# Reshaping a nanobody against sulfite reductase

The target is sulfite reductase from Desulfobacterales.

Target sequence: MAEATFQGKTFTIDEDGFLEDYETGKCEEWIQFVKDQEGIDELNDEHRKVLNVLQDYYEKNGIAPMVRVLSKVTKFKLKHIYELFPSGPGKGACKMAGLPKPTGCV

Starting nanobody, numbered sequentially along the chain: QVQLVESGGGVVQTGDSLMLSCTVSGHISDRYLVGWFRQTPRKQREFVAAIDDSGTALIYGNSVKGRFTVSRDNAKNMVYLRMNSLKPEDTAVYFCAVIRVDSLGPLRDDSYDYWGQGTQVTVSS

All structures and binding outcomes here are computational estimates, and none has been measured.

## Variant 1

Q: What happens with R31S, I59W and V101H? In the binder, R31 (CDR1) forms a salt bridge with target D36, I59 (CDR2) rests against target A4 and I13, and V101 (CDR3) meets target Q37.

A: A predicted loss. W59 reaches target A4, F33 and Q37, but S31 and H101 find no steady partner, and framework K65 loses its salt bridge to target E3. The larger ring apparently cannot make up for the missing contacts.

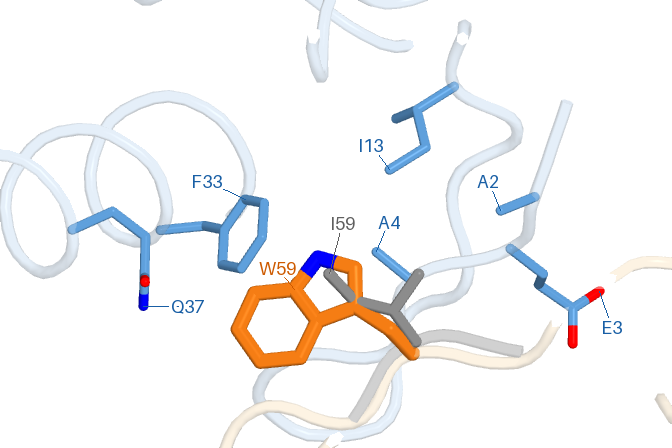
I59W beside target A4, I13, F33 and Q37, with the old side chain gray, the new one orange and target residues blue. In every panel, a dashed line is a polar contact in that particular model; the text counts only contacts that most of the models share.

## Variant 2

Q: How does CDR2 respond to D52S, T56N and A57G? D52 hydrogen-bonds to target Q37 while sitting near negatively charged target D36. T56 touches target F6, and A57 touches target F33.

A: It comes out ahead in the prediction and becomes the working design. N56 still meets target F6, while S52 and G57 make only light contact. Target D36 loses its salt bridge with binder R31 but gains a hydrogen bond from binder S54. Relieving the repulsion between two aspartates is a plausible reason, though no swap is isolated.

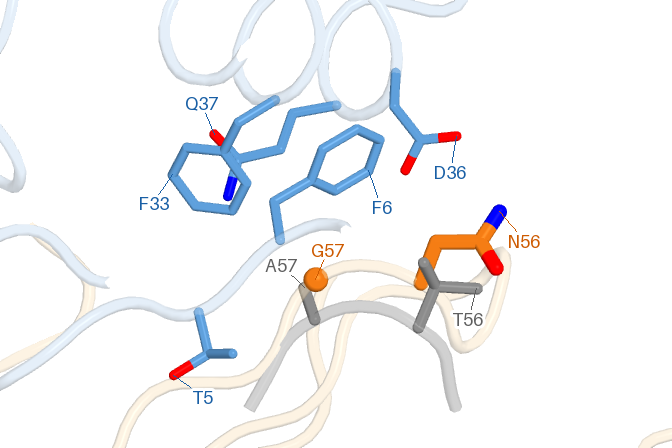
T56N and A57G beside target T5, F6, F33 and D36.

## Variant 3

Q: What about R31T, N56S and L107K? R31 contacts target G39 and the D36 backbone, and N56 touches target F6. In CDR3, L107 lies against target M1, A2 and E15, with a backbone hydrogen bond to the last.

A: The predicted loss is large, and no reliable bound arrangement emerges. Putting a charge where leucine nestled may be costly, but there are no contacts to confirm it.

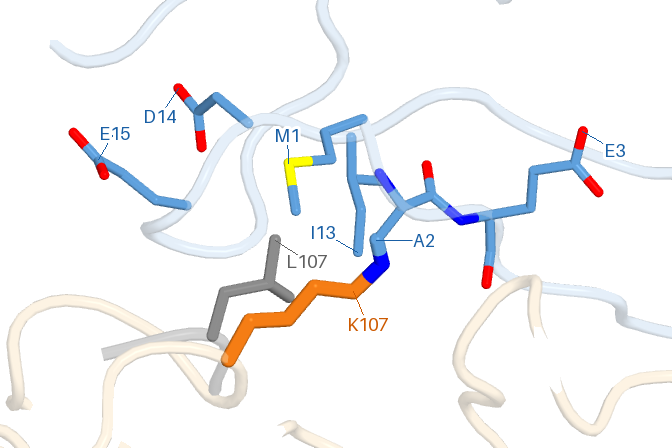
L107K with target M1, A2 and E15.

## Variant 4

Q: Where do L58V, D102A, P106Q and L107F lead? L58 (CDR2) and D102 (CDR3) bond through their backbones to target T5 and K91, respectively. P106 grazes target E15, D16 and G17, while L107 contacts target M1, A2 and E15.

A: Far behind in the prediction. The backbone bonds survive, Q106 adds one to target E15, and F107 spreads onto target I13 and D14. These richer contacts do not explain the result.

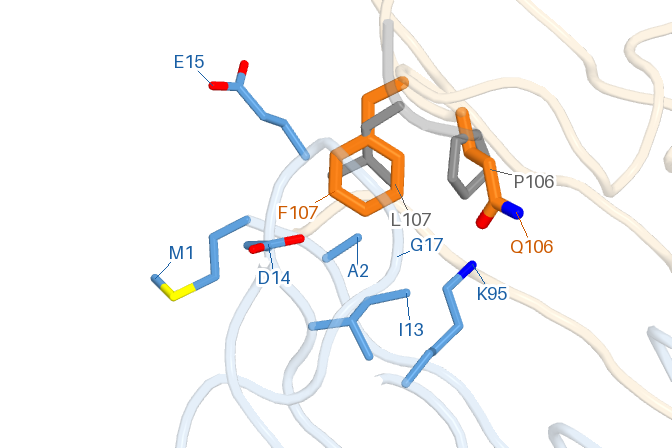
L107F and P106Q near target M1, A2, I13, D14 and E15.

## Variant 5

Q: What follows from I59A, D102S, P106I and L107I? I59 touches target A4 and I13, and D102's backbone bonds to target K91. P106 skims target E15 to G17, and L107 meets target M1, A2 and E15.

A: A large predicted loss, with the binder's placement left uncertain. Alanine offers less hydrophobic surface than isoleucine, and removing proline may loosen CDR3; either could contribute.

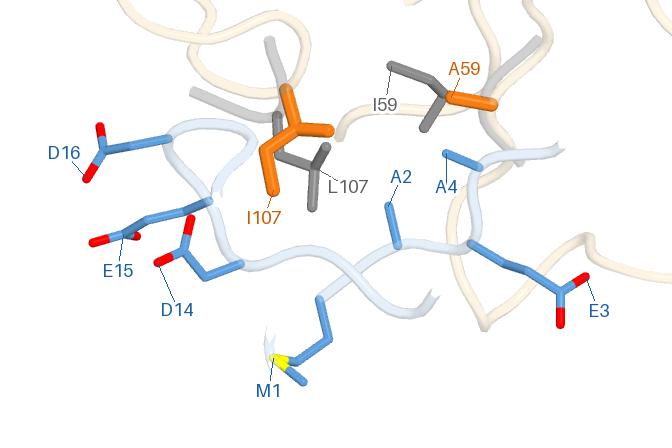
L107I and I59A alongside target M1, A2, A4 and E15.

## Variant 6

Q: How do L58T, R108Y and D109P fare? L58 pairs its backbone with target T5. In CDR3, R108 touches target E15 and forms a salt bridge with target D16, while D109 has no steady partner.

A: The variant falls well behind in the prediction and yields no dependable complex. Tyrosine cannot replace arginine's charge beside this acidic loop, and the new proline might distort CDR3.

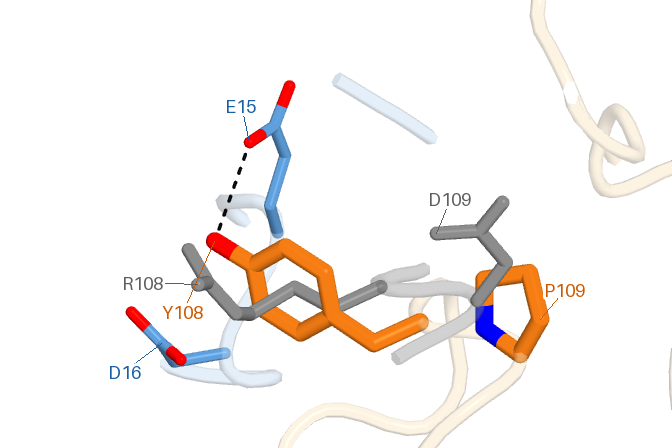
R108Y and D109P with target E15 and D16.

## Variant 7

Q: What do S52W and S103A do? Both serines make only glancing contact, S52 with target D36 and S103, in CDR3, with target K91.

A: They bring a large predicted loss. W52 leans on target Q37 and A103 on target K91. However, binder S54 and D102 lose their hydrogen bonds, and V101 leaves target Q37. The bulky tryptophan may be displacing its neighbours.

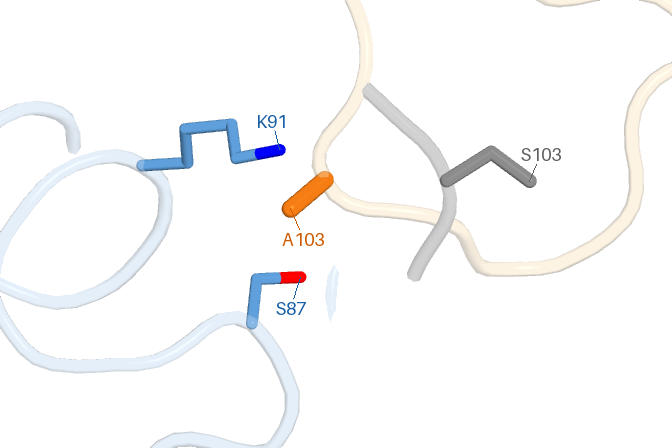
S103A near target S87 and K91, with the old binder laid onto the new pose.

## Variant 8

Q: What comes of N56L and D102A? N56 sits against target F6, and D102 reaches target K91 through a backbone hydrogen bond.

A: A predicted gain, so both swaps join the working design. L56 touches target F6 and D36, A102 retains the backbone bond, and P106 settles against target D16. Leucine probably suits the aromatic ring better than asparagine does, and shedding a negative charge may help near this acidic surface. D102A also appears in variant 4, so it guarantees nothing.

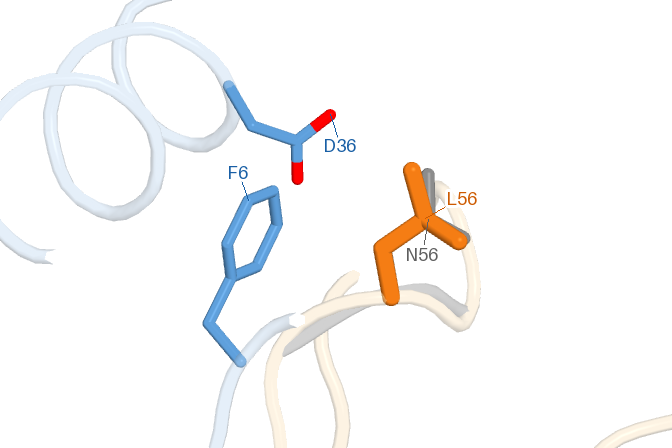
N56L next to target F6 and D36.

## Variant 9

Q: How about R31K, L58A, G105N and L107Q? R31 contacts target G39 and the D36 backbone, and L58 pairs with target T5. In CDR3, G105 brushes target E15 and D16, while L107 lies against target M1, A2 and E15.

A: This set comes out ahead in the prediction and is carried forward. K31 forms a salt bridge with target D41, and A58 keeps the backbone pairing. N105 and Q107 hydrogen-bond to the target backbone at E15 and D14, respectively, while binder S52 and G57 now bond to target D36. These polar links seem to outweigh the losses, which include binder K65's salt bridge.

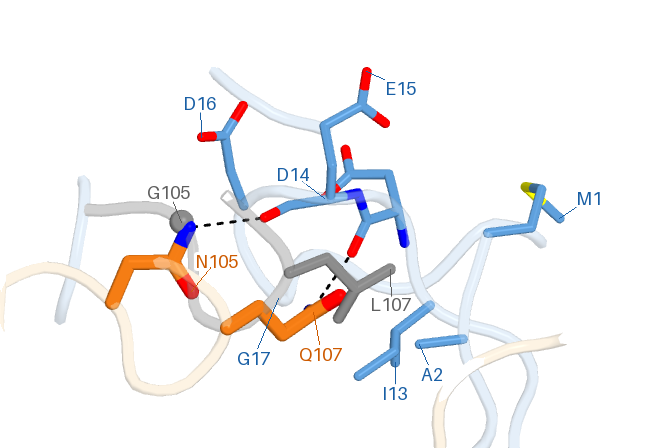
L107Q and G105N beside target D14, E15 and D16.

## Variant 10

Q: What if CDR2 takes S52N, S54T, L56I and A58T? Both serines hydrogen-bond to target D36, L56 touches target F6, and A58 pairs with target T5.

A: The result is a large predicted loss. N52 still bonds to target D36 and I56 adds a backbone bond to target Q7, but T54 and G57 lose their hydrogen bonds. Binder K31 shifts its salt bridge to target D36, which binder D53 also approaches. A disturbed network and renewed repulsion could account for the drop.

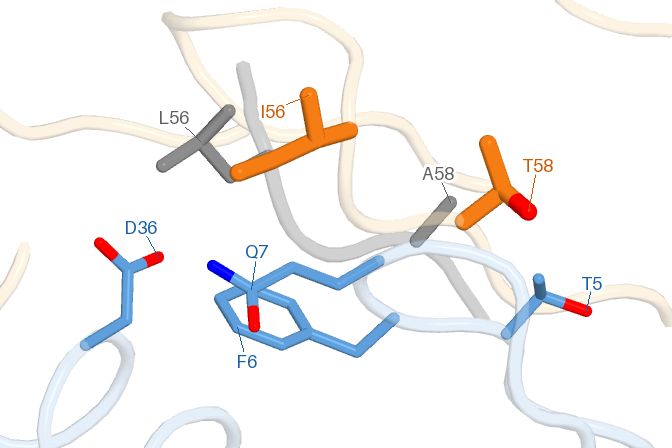
L56I and A58T with target T5, F6, Q7 and D36.

## Variant 11

Q: Where do S52N, G57N, L104I and Q107R land? S52 and the G57 backbone bond to target D36. In CDR3, L104 grazes target K91, and Q107 engages target D14 and E15.

A: Far behind in the prediction, without a trustworthy arrangement to inspect. Larger residues at binder positions 52 and 57 might crowd target D36, although the CDR3 swaps could also contribute.

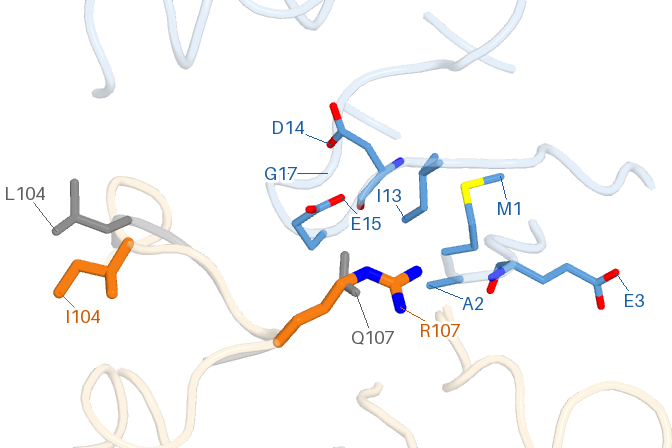
Q107R and L104I laid onto the earlier design's pose, near target I13, D14 and E15.

## Variant 12

Q: What is the effect of S29D, L104G and Q107L? S29, in CDR1, has no steady contact, and L104 only brushes target K91. Q107 touches target E15 and bonds to the backbone of target D14.

A: A predicted gain makes this the working design. Neither D29 nor G104 holds a steady contact, L107 keeps target E15 without the bond to D14, and binder I59 leaves target I13. The contacts offer no clear explanation.

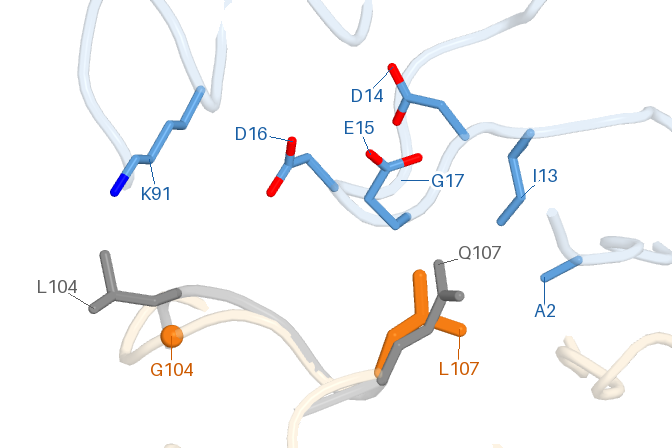
Q107L and L104G alongside target D14, E15 and K91.

## Variant 13

Q: How do K31P, G57F and I59N turn out? K31 touches target G39 and pairs its charge with target D41. G57's backbone bonds to target D36, and I59 rests on target F33.

A: The predicted loss is large, and the binder cannot be placed reliably. Proline removes a charge, phenylalanine adds bulk and asparagine replaces a hydrophobic side chain; any could be responsible.

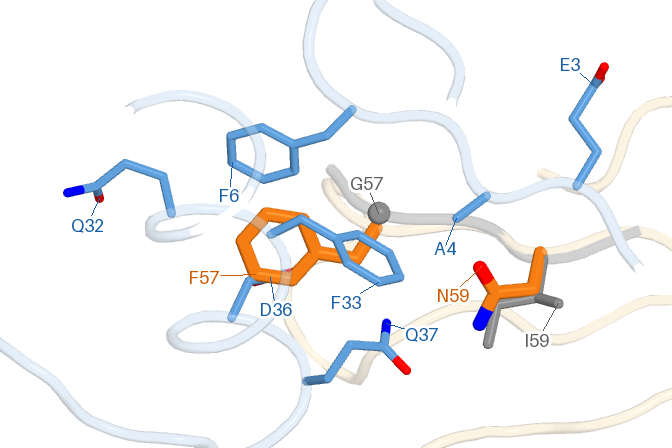
I59N and G57F laid onto the earlier design's pose, near target F6, F33 and D36.

## Variant 14

Q: What happens with G57Y, I59F, V101I and A102T? G57 bonds to target D36 and I59 touches target F33. V101 now meets target E38 and G39, and A102 meets target P86.

A: This variant trails far behind in the prediction. Both new rings make broad contact around target F33, but binder positions 52, 54 and 57 all lose their hydrogen bonds to target D36. K31's salt bridge also goes, and I101 and T102 largely disengage. Aromatic bulk seems a poor trade for the polar network.

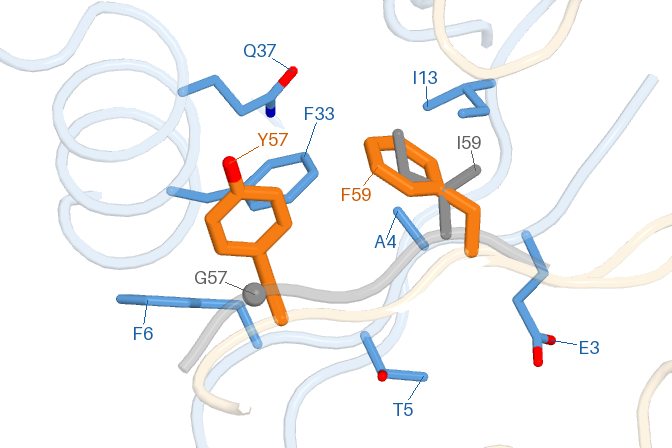
I59F and G57Y among target A4, F6, I13, F33 and Q37.

## Variant 15

Q: What about S52T, G57R and P106L? S52 and G57 hydrogen-bond to target D36, while P106 lightly touches target Q37.

A: A large predicted loss, with no convincing complex. Arginine might look attractive beside an aspartate, but position 57 may simply lack room for it. The accompanying swaps leave that unproven.

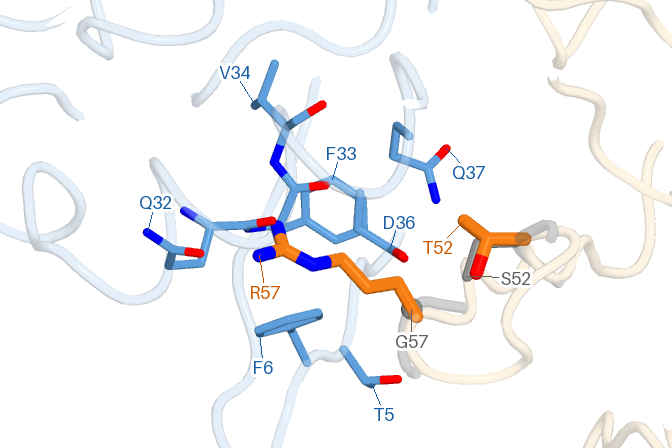
G57R and S52T laid onto the earlier design's pose, near target F33, D36 and Q37.

## Variant 16

Q: How does the binder take L33Y, I59N and V101Y? Its L33, in CDR1, skims target Q37. I59 contacts target F33, and V101 contacts target E38 and G39.

A: It comes out far behind in the prediction, its position unresolved. I59N recurs from variant 13, suggesting that a polar side chain fits poorly there, though the tyrosines could also cause crowding.

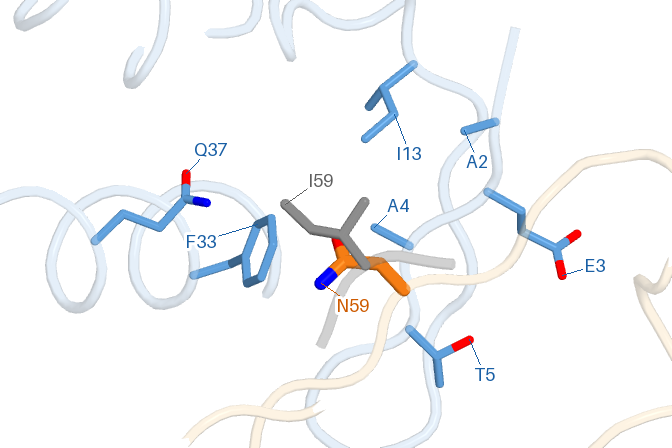
I59N beside target A4, I13, F33 and Q37.

## Variant 17

Q: What do L56P, A102Q and N105V change? L56 touches target F6, and A102 touches target P86. N105 lies against target D16 and bonds to the backbone of target E15.

A: They produce a large predicted loss. The packing at these positions persists, and Q102 adds a bond to the backbone of target E38. Yet V105 cannot make asparagine's side-chain hydrogen bond, and G57 loses its bond to target D36, perhaps because the neighbouring proline constrains CDR2.

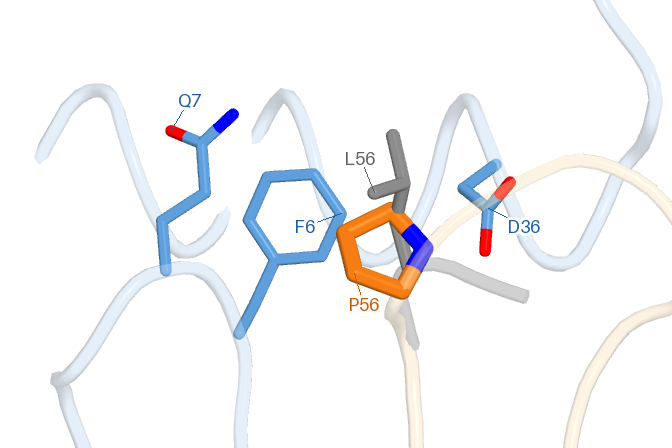
L56P with target F6, Q7 and D36.

## What this target wants

The best design is variant 12, which accumulates the swaps of variants 2, 8, 9 and 12, with position 107 returning to leucine. It comes out far ahead of the start in the prediction, with a confidently modelled interface.

Final sequence: QVQLVESGGGVVQTGDSLMLSCTVSGHIDDKYLVGWFRQTPRKQREFVAAISDSGLGAIYGNSVKGRFTVSRDNAKNMVYLRMNSLKPEDTAVYFCAVIRVASGNPLRDDSYDYWGQGTQVTVSS

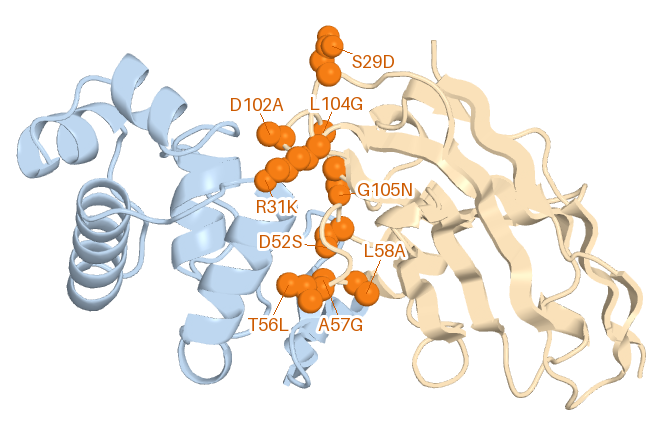
The final complex, with the target pale blue, the binder pale orange and side chains that differ from the start as orange spheres.

Every variant combines swaps, so individual preferences are inferences. The predictions favor small, uncharged binder residues around target D36: S52, S54 and G57 all hydrogen-bond to it. Beside them, moderately sized hydrophobic side chains, L56 and I59, cover target F6 and F33. Binder A58 and Y60 pair their backbones with the target strand at T5 and E3, and alanine is enough at 58.

Elsewhere, the predictions favor a positive residue at binder position 31, near target D41, and compact V101 and A102 against target E38, G39 and P86. Along the acidic target loop at E15 and D16, N105 supplies a hydrogen bond and L107 supplies packing, with glutamine also tolerated at 107.

They disfavor negative charge near target D36, bulk at binder positions 52 and 57, replacement of I59 or P106, and positive charge at 107. Extra contact alone does not bring a predicted gain, especially when it costs the hydrogen bonds around target D36.